# Substitutions in a minibinder against a Roadblock/LC7 domain

The target was a Roadblock/LC7 domain-containing protein from Eubacteriales.

Target sequence: METLDIKIALDPLNDGAVLREFKIKRKDEGALIIATNGESRIVDAQEAQGILDKLNEVGHGEYMGKSDYIAMMNANKIINLSGGKCFIGSVIIMKFDGHGLSMLVGDKFEKAATEFKSRLITIVCEGQEFSAYELI

Starting binder sequence: MKYNLTINLEDGEKIVKEALPGPPDEKLPNAPGVPFYLKEEDGYKIVTFRDADDPDEVVTVKFEKEDVVNIRWEKI

Predicted structure:
Amino acid sequence: METLDIKIALDPLNDGAVLREFKIKRKDEGALIIATNGESRIVDAQEAQGILDKLNEVGHGEYMGKSDYIAMMNANKIINLSGGKCFIGSVIIMKFDGHGLSMLVGDKFEKAATEFKSRLITIVCEGQEFSAYELI
Amino acid sequence: MKYNLTINLEDGEKIVKEALPGPPDEKLPNAPGVPFYLKEEDGYKIVTFRDADDPDEVVTVKFEKEDVVNIRWEKI
Repeated sequence: METLDIKIALDPLNDGAVLREFKIKRKDEGALIIATNGESRIVDAQEAQGILDKLNEVGHGEYMGKSDYIAMMNANKIINLSGGKCFIGSVIIMKFDGHGLSMLVGDKFEKAATEFKSRLITIVCEGQEFSAYELI
Repeated sequence: MKYNLTINLEDGEKIVKEALPGPPDEKLPNAPGVPFYLKEEDGYKIVTFRDADDPDEVVTVKFEKEDVVNIRWEKI
């Protein structure tokens, strides 16, 4: 038996650092981890809190006024371009009510993923193309 | 630690402020890692944050809710 599990580093703190197997089961509630390569997973409140605690030290974030979502990301992975900034990696997305963060539910996961993907651009660095999240 | 807080508006205007971490008022709840409080009232978005240039001051700015595209913060 030579089955290799697909490993996804959907970890805003450590994208690409550790090969981990994720047993994906659809959840009705959680935070969305989504990467600029389009892959995503849903995490529960305990894992989300752990990610947020570490991101609070090095974090960069964006409140999306149309959707009332917050995306938080590791500031150390922000790339400066001649025309602006972008990000390559994973973010954690949650609902923001103005004073607190809460889990996404129902159709909010797909809506949040769609909005994140709508901000993706293609950049070229040293002859290679990368998908990056545009920071306005 | 400080944050650059950038408020992008629908007309293309960009408002940049420096904010401190933590709640703008001890009585307000605090979302961890978010350096501002947001209240929606009567069709407005009211943004409150701690002023990095005067740690004892709280800054409040008010926008029509449709005018706010996003609010971005970046550690500096």

All structures and binding effects described here were computed, not measured.

## The binder's strands

The first design changed the starting binder by p.Leu38Gln and p.Lys75Leu. Leu38 had rested against target Tyr63, Phe96 and Gly98, while Lys75 hydrogen-bonded to the backbone of target Glu57. Predicted affinity was far lower, with no reliable binding arrangement. A polar amide probably suited the aromatic patch poorly, though either substitution could have been responsible.

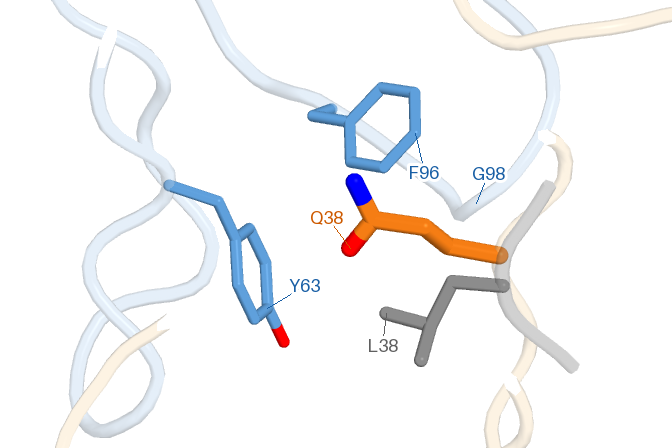
Binder p.Leu38Gln overlaid on the earlier pose, with the old side chain gray, the new one orange, and target Tyr63, Phe96 and Gly98 blue. Only one of the repeated predictions is pictured each time, with dashes for its possible hydrogen bonds; some don't hold up in repeat predictions, and the text doesn't count them.

Next came p.Pro32Glu and p.Trp73Leu. Binder loop residue Pro32 had only grazed the target, whereas Trp73, on the C-terminal strand, lay against target Gly61, Glu62, Ile70 and Met72. This design came out far behind in the prediction and could not be placed confidently. Leucine may have been too small to replace the indole ring.

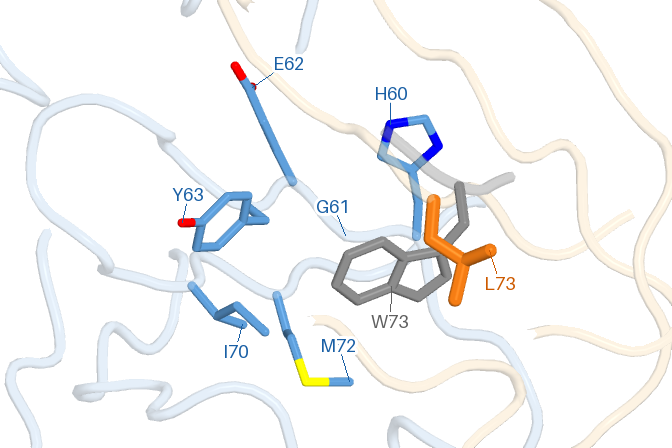
Binder p.Trp73Leu overlaid on the earlier pose, near target Gly61, Ile70 and Met72.

The substitutions p.Lys45Gln, p.Asn70Asp and p.Glu74Arg altered polar contacts. Binder Lys45 and Glu74 had formed salt bridges with target Asp68 and Lys85, respectively, and binder Asn70 hydrogen-bonded to target Glu62. The modelled interface deteriorated sharply, leaving no dependable pose. Losing salt bridges and bringing like charges together could both have contributed.

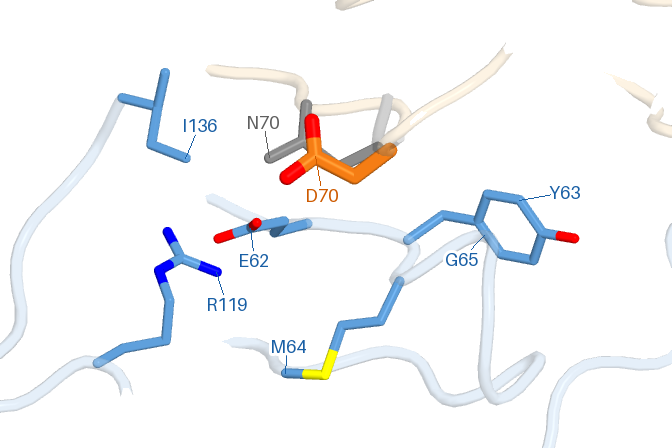
Binder p.Asn70Asp overlaid on the earlier pose, near target Glu62 and Met64.

Another design paired p.Arg72Lys with p.Glu74His. Arg72 had contacted target His60, Leu135 and Ile136, while Glu74 met target His60 and Lys85. The pair was predicted to improve binding and became the current lead. Lys72 now lay against target Glu62, a plausible charge match, and His74 kept the contact with target His60. The salt bridge to target Lys85 and some loop packing disappeared, so the contacts did not readily explain the gain.

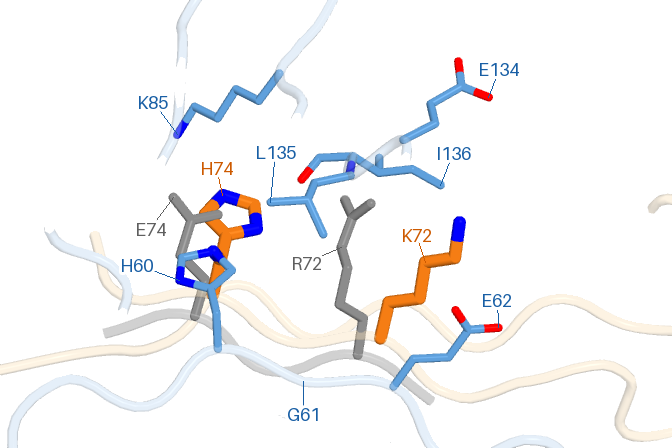
Binder p.Arg72Lys and p.Glu74His, with target His60, Glu62 and Lys85.

## The binder's loop and neighbouring strands

Building on that lead, a design combined p.Pro32Trp, p.Leu38Ala and p.Asn70Met. Pro32 had brushed target Asn56 and Met72, Leu38 covered the aromatic patch, and Asn70 bonded to target Glu62. It was a much poorer predicted binder, with no convincing placement. Alanine may have left a cavity, or tryptophan may have crowded the loop.

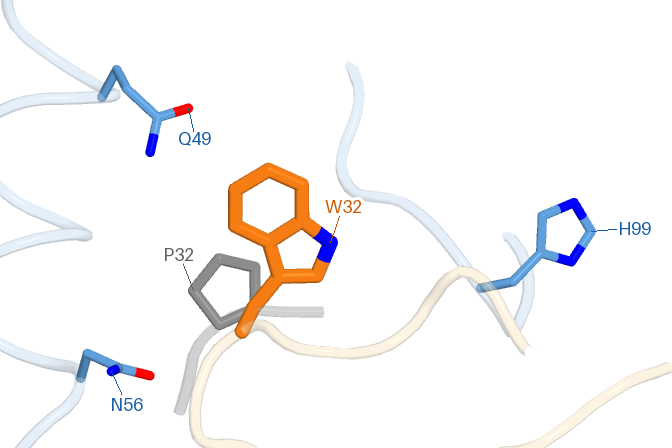
Binder p.Pro32Trp overlaid on the lead's pose, near target Gln49, Asn56 and His99.

The next design carried p.Asn8Gln, p.Gly33Trp and p.Val69Arg. Asn8 had no steady target partner, while the backbones of Gly33 and Val69 bonded to target Asn56 and Gly65, respectively. Predicted affinity fell steeply, and the pose was uncertain. Glycine permits backbone angles that tryptophan disfavors, so the loop may have been distorted.

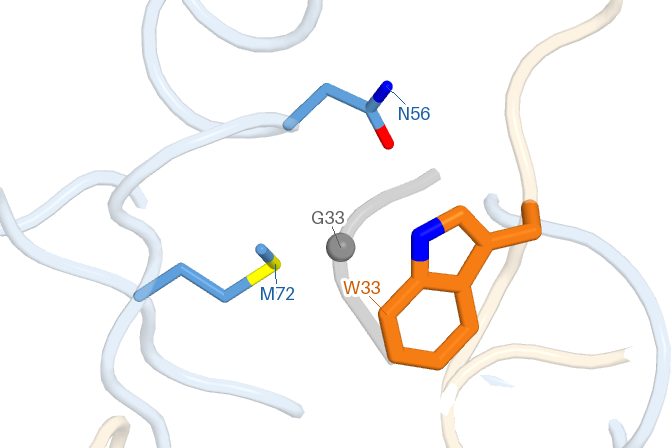
Binder p.Gly33Trp overlaid on the lead's pose, near target Asn56 and Met72.

With p.Pro32Thr, p.Leu38Tyr and p.Val69Phe, the changes fell on the lightly touching proline, the leucine over target Tyr63 and Phe96, and the valine paired with target Gly65. The modelled interface deteriorated greatly, and no trustworthy complex emerged. Two larger rings may have been hard to accommodate.

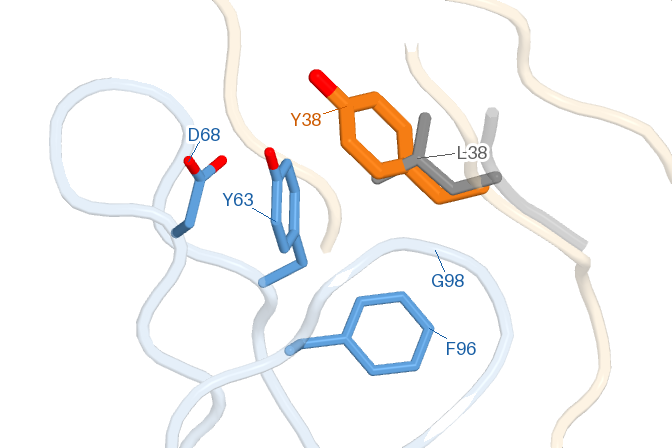
Binder p.Leu38Tyr overlaid on the lead's pose, near target Tyr63, Asp68 and Phe96.

The pair p.Asn8Asp and p.Phe36His replaced an asparagine without stable target contacts and a phenylalanine that skimmed target Tyr63 and Phe96. It was predicted to impair binding severely, with no clear docking position. Such sparse contacts did not explain the loss; the binder's own fold may have suffered.

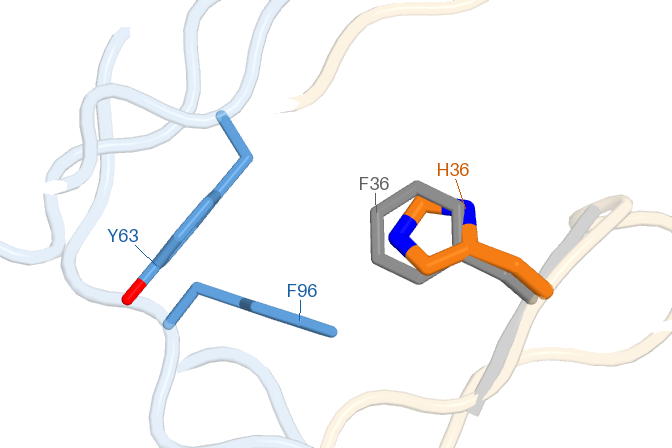
Binder p.Phe36His overlaid on the lead's pose, near target Tyr63 and Phe96.

Then came p.Leu38His and p.Lys75Glu. Leu38 had occupied the aromatic patch, and Lys75 lightly touched target Glu57, Gly59 and His60. The design fell far behind in the prediction and lacked a reliable pose. Histidine is more polar than leucine, and the new glutamate might have repelled target Glu57.

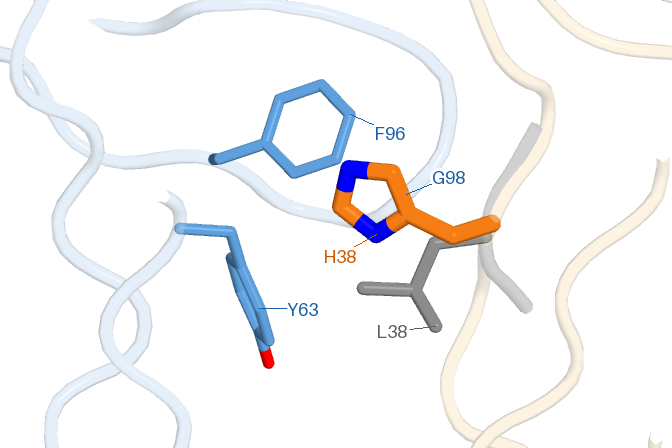
Binder p.Leu38His overlaid on the lead's pose, near target Tyr63, Phe96 and Gly98.

The following design introduced p.Ala31Arg and p.Lys72Arg, at residues that had touched target Leu101 and Glu62, respectively. Predicted affinity was lower. Arg31 reached target Phe96, His99 and Gly100, while Arg72 formed a salt bridge with target Glu62 but approached target Arg119. Repulsion there, or the cost of burying charge in the loop, may have outweighed the added contacts.

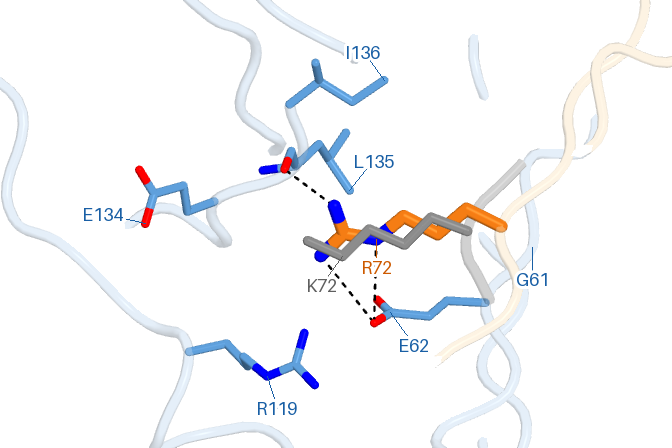
Binder p.Lys72Arg, with target Glu62 and Arg119.

A related design combined p.Ala31Val, p.Leu38Tyr and p.Lys72Arg, changing the same two sites and the leucine on the aromatic patch. It came out far behind the current lead in the prediction. Val31 still touched target Leu101, and Arg72 met target Glu62 and Ile136. Tyr38 contacted target Phe96 and Asp97 but lacked leucine's packing against target Tyr63 and backbone bond to target Gly98, suggesting that the ring fitted poorly.

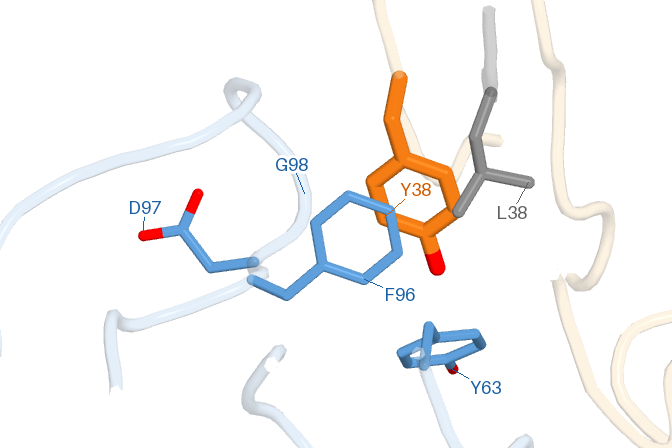
Binder p.Leu38Tyr, with target Tyr63, Phe96, Asp97 and Gly98.

Two binder tyrosines changed in p.Tyr3Phe and p.Tyr37Gly. Tyr3 had grazed target Asn56 and Gly59, and Tyr37 leaned on target His99. This was a far poorer predicted binder, of uncertain placement. Glycine removes the packing side chain and tends to destabilize strands, either of which could have mattered.

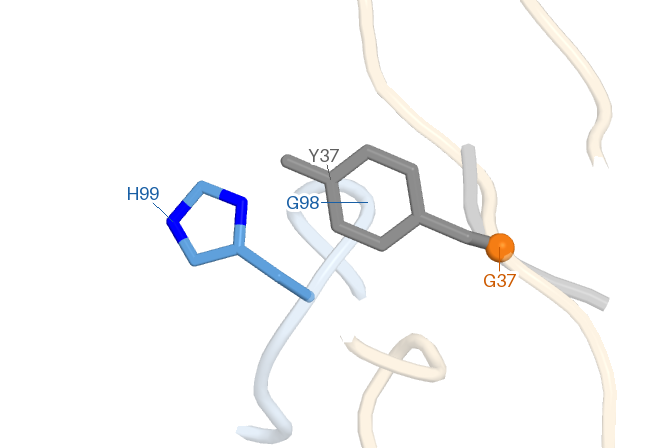
Binder p.Tyr37Gly overlaid on the lead's pose, near target Gly98 and His99.

## The target's hydrophobic face and pairing strand

Next, p.Val34Phe, p.Lys45Tyr and p.Asn70Tyr were made together. Val34 had scarcely reached target Ile70, Met72 and Phe96. Lys45 made polar contacts with target Tyr63, Gly65 and Asp68, as did Asn70 with target Glu62. The modelled interface improved, and this became the current lead.

Phe34 nestled against target Ile70, Phe96, Gly100 and Leu101. Tyr45 hydrogen-bonded to target Tyr63 and packed against both aromatic rings of the patch, while Tyr70 covered target Met64 and Ile136. The binder loop traded some contacts for others, including a backbone bond from Pro32 to target Leu101. Greater burial of hydrophobic surface probably helped, although no single substitution could be credited.

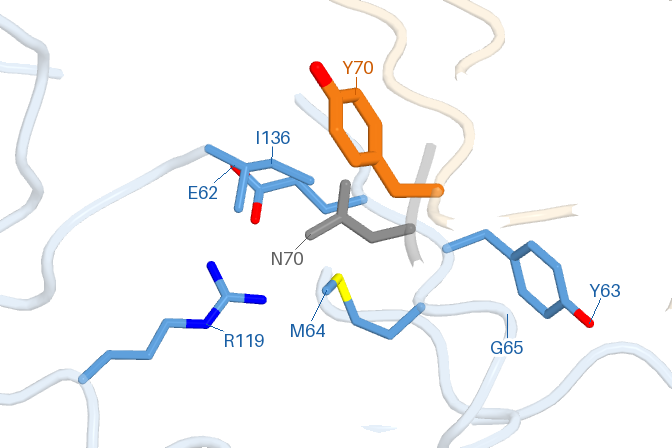
Binder p.Asn70Tyr, with target Glu62, Met64 and Ile136.

From this lead, p.Tyr45Ser and p.Trp73Gln removed one ring touching target Tyr63 and Phe96 and another touching target Gly61 and Ile70. Predicted affinity was much lower, and no credible pose was found. Smaller polar side chains probably left these surfaces uncovered.

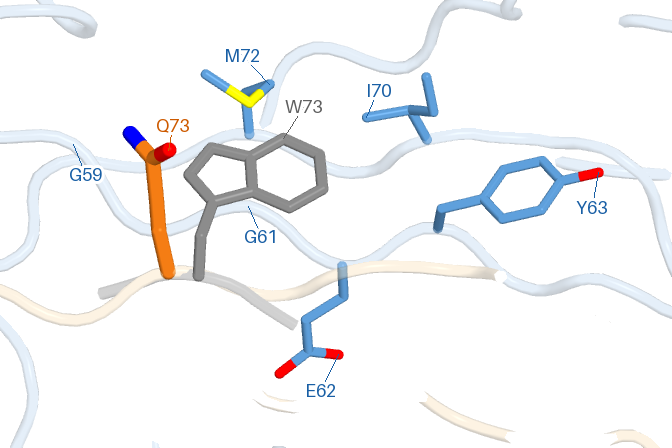
Binder p.Trp73Gln overlaid on the lead's pose, near target Gly61, Ile70 and Met72.

Another design carried p.Glu10Gln, p.Ala31Val and p.Pro32Ser. Glu10 had formed a salt bridge with target Lys66, Ala31 brushed target His99, and Pro32 sat along target His99, Gly100 and Leu101. The combination was predicted to impair binding greatly, leaving the placement unresolved. The lost charge and a more flexible loop were both plausible causes.

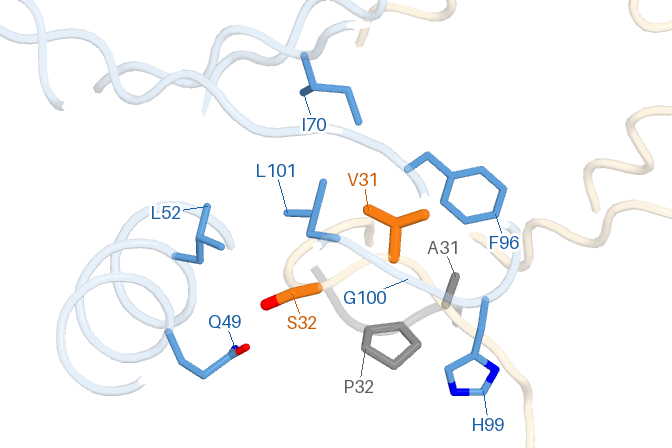
Binder p.Pro32Ser and p.Ala31Val overlaid on the lead's pose, near target His99, Gly100 and Leu101.

The adjacent substitutions p.Lys72Phe and p.Trp73Ser followed. Lys72 had contacted target His60 and Ile136, while Trp73 paired its backbone with target Gly61 and touched target Ile70. The design came out behind in the prediction. The binder shifted: Ser73 paired with target Glu62, and Phe72 spread over a surface including target Tyr63, Ile78 and Leu135. Binder Pro32 lost its backbone bond and Phe34 left target Phe96, suggesting that the new packing came at the loop's expense.

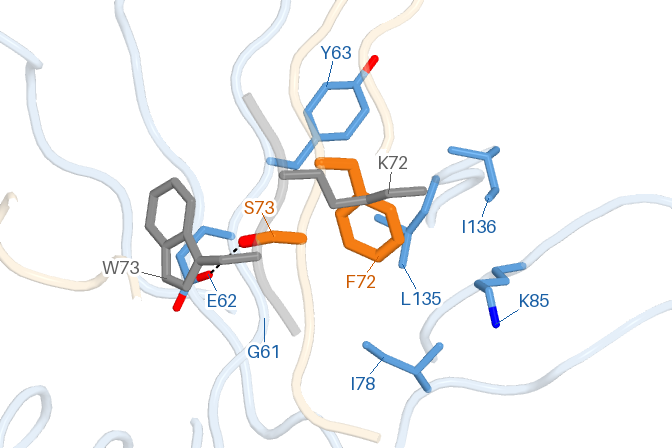
Binder p.Lys72Phe and p.Trp73Ser, with target Gly61, Glu62, Ile78 and Leu135.

A further design combined p.Phe34Glu, p.Leu38Asn and p.His74Val. Phe34 and Leu38 had both touched target Phe96, while His74 hydrogen-bonded to target His60 and rested on target Ala75. The modelled interface deteriorated drastically, with no dependable arrangement. Burying a carboxylate and an amide against hydrophobic surface was probably costly.

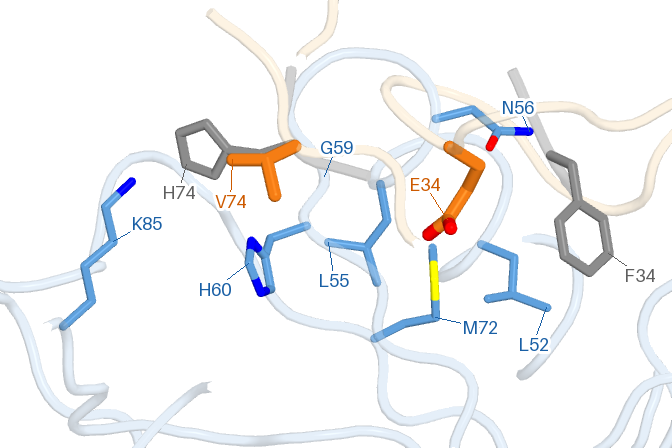
Binder p.Phe34Glu and p.His74Val overlaid on the lead's pose, near target Asn56, His60 and Met72.

The pair p.Phe34Val and p.Val69Arg changed the ring lying against target Ile70, Phe96, Gly100 and Leu101, and the valine paired with target Gly65. Predicted affinity was lower. Arg69 preserved the backbone bond, but Val34 packed only against target Leu101, and binder Pro32 lost its hold. The larger ring had probably helped seat the loop, though its effect was not isolated.

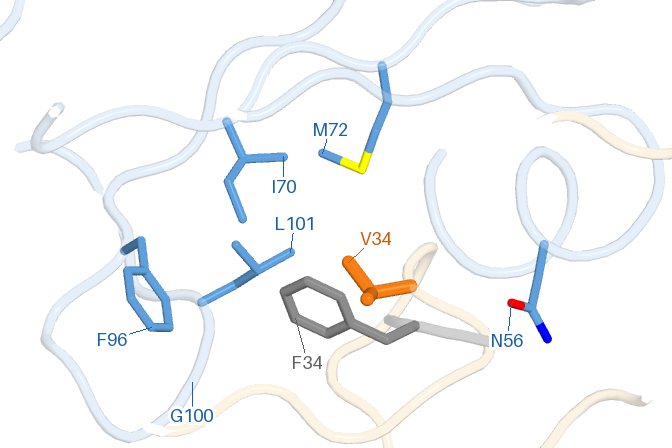
Binder p.Phe34Val, with target Ile70, Phe96, Gly100 and Leu101.

## The whole interface

The best predicted binder carried p.Val34Phe, p.Lys45Tyr, p.Asn70Tyr, p.Arg72Lys and p.Glu74His. It came out ahead of the starting design, with a confidently modelled interface.

Final binder sequence: MKYNLTINLEDGEKIVKEALPGPPDEKLPNAPGFPFYLKEEDGYYIVTFRDADDPDEVVTVKFEKEDVVYIKWHKI

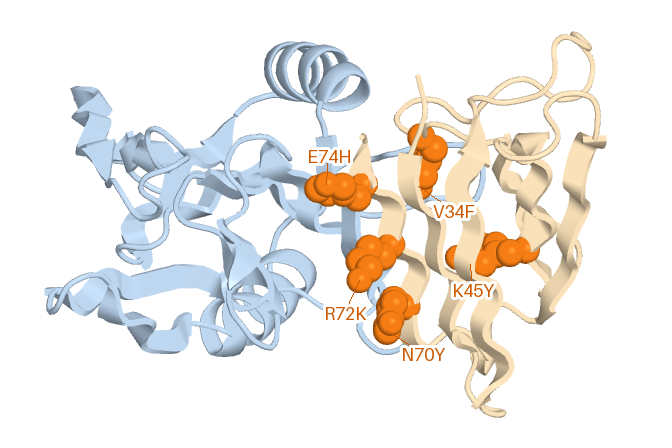
The final complex, with the target pale blue, the binder pale orange, and side chains differing from the start as orange spheres.

The predictions favored a binder strand paired along the target, with backbone bonds from binder Val69, Ile71, Trp73 and Lys75 to target Gly65, Tyr63, Gly61 and Gly59, respectively. Around it they favored hydrophobic cover: aromatic side chains at binder positions 34, 45 and 70, tryptophan at 73, leucine at 38, and proline and glycine at loop positions 32 and 33. Binder Glu10, Lys72 and His74 supplied polar contacts.

The predictions disfavored designs with small or polar residues at the hydrophobic sites, substitutions at binder Pro32 or Gly33, or like charges brought together. Bulk alone was not enough, since every design replacing binder Leu38 fell far behind, even with tyrosine. Because substitutions always came in groups, these preferences for individual positions remained inferences.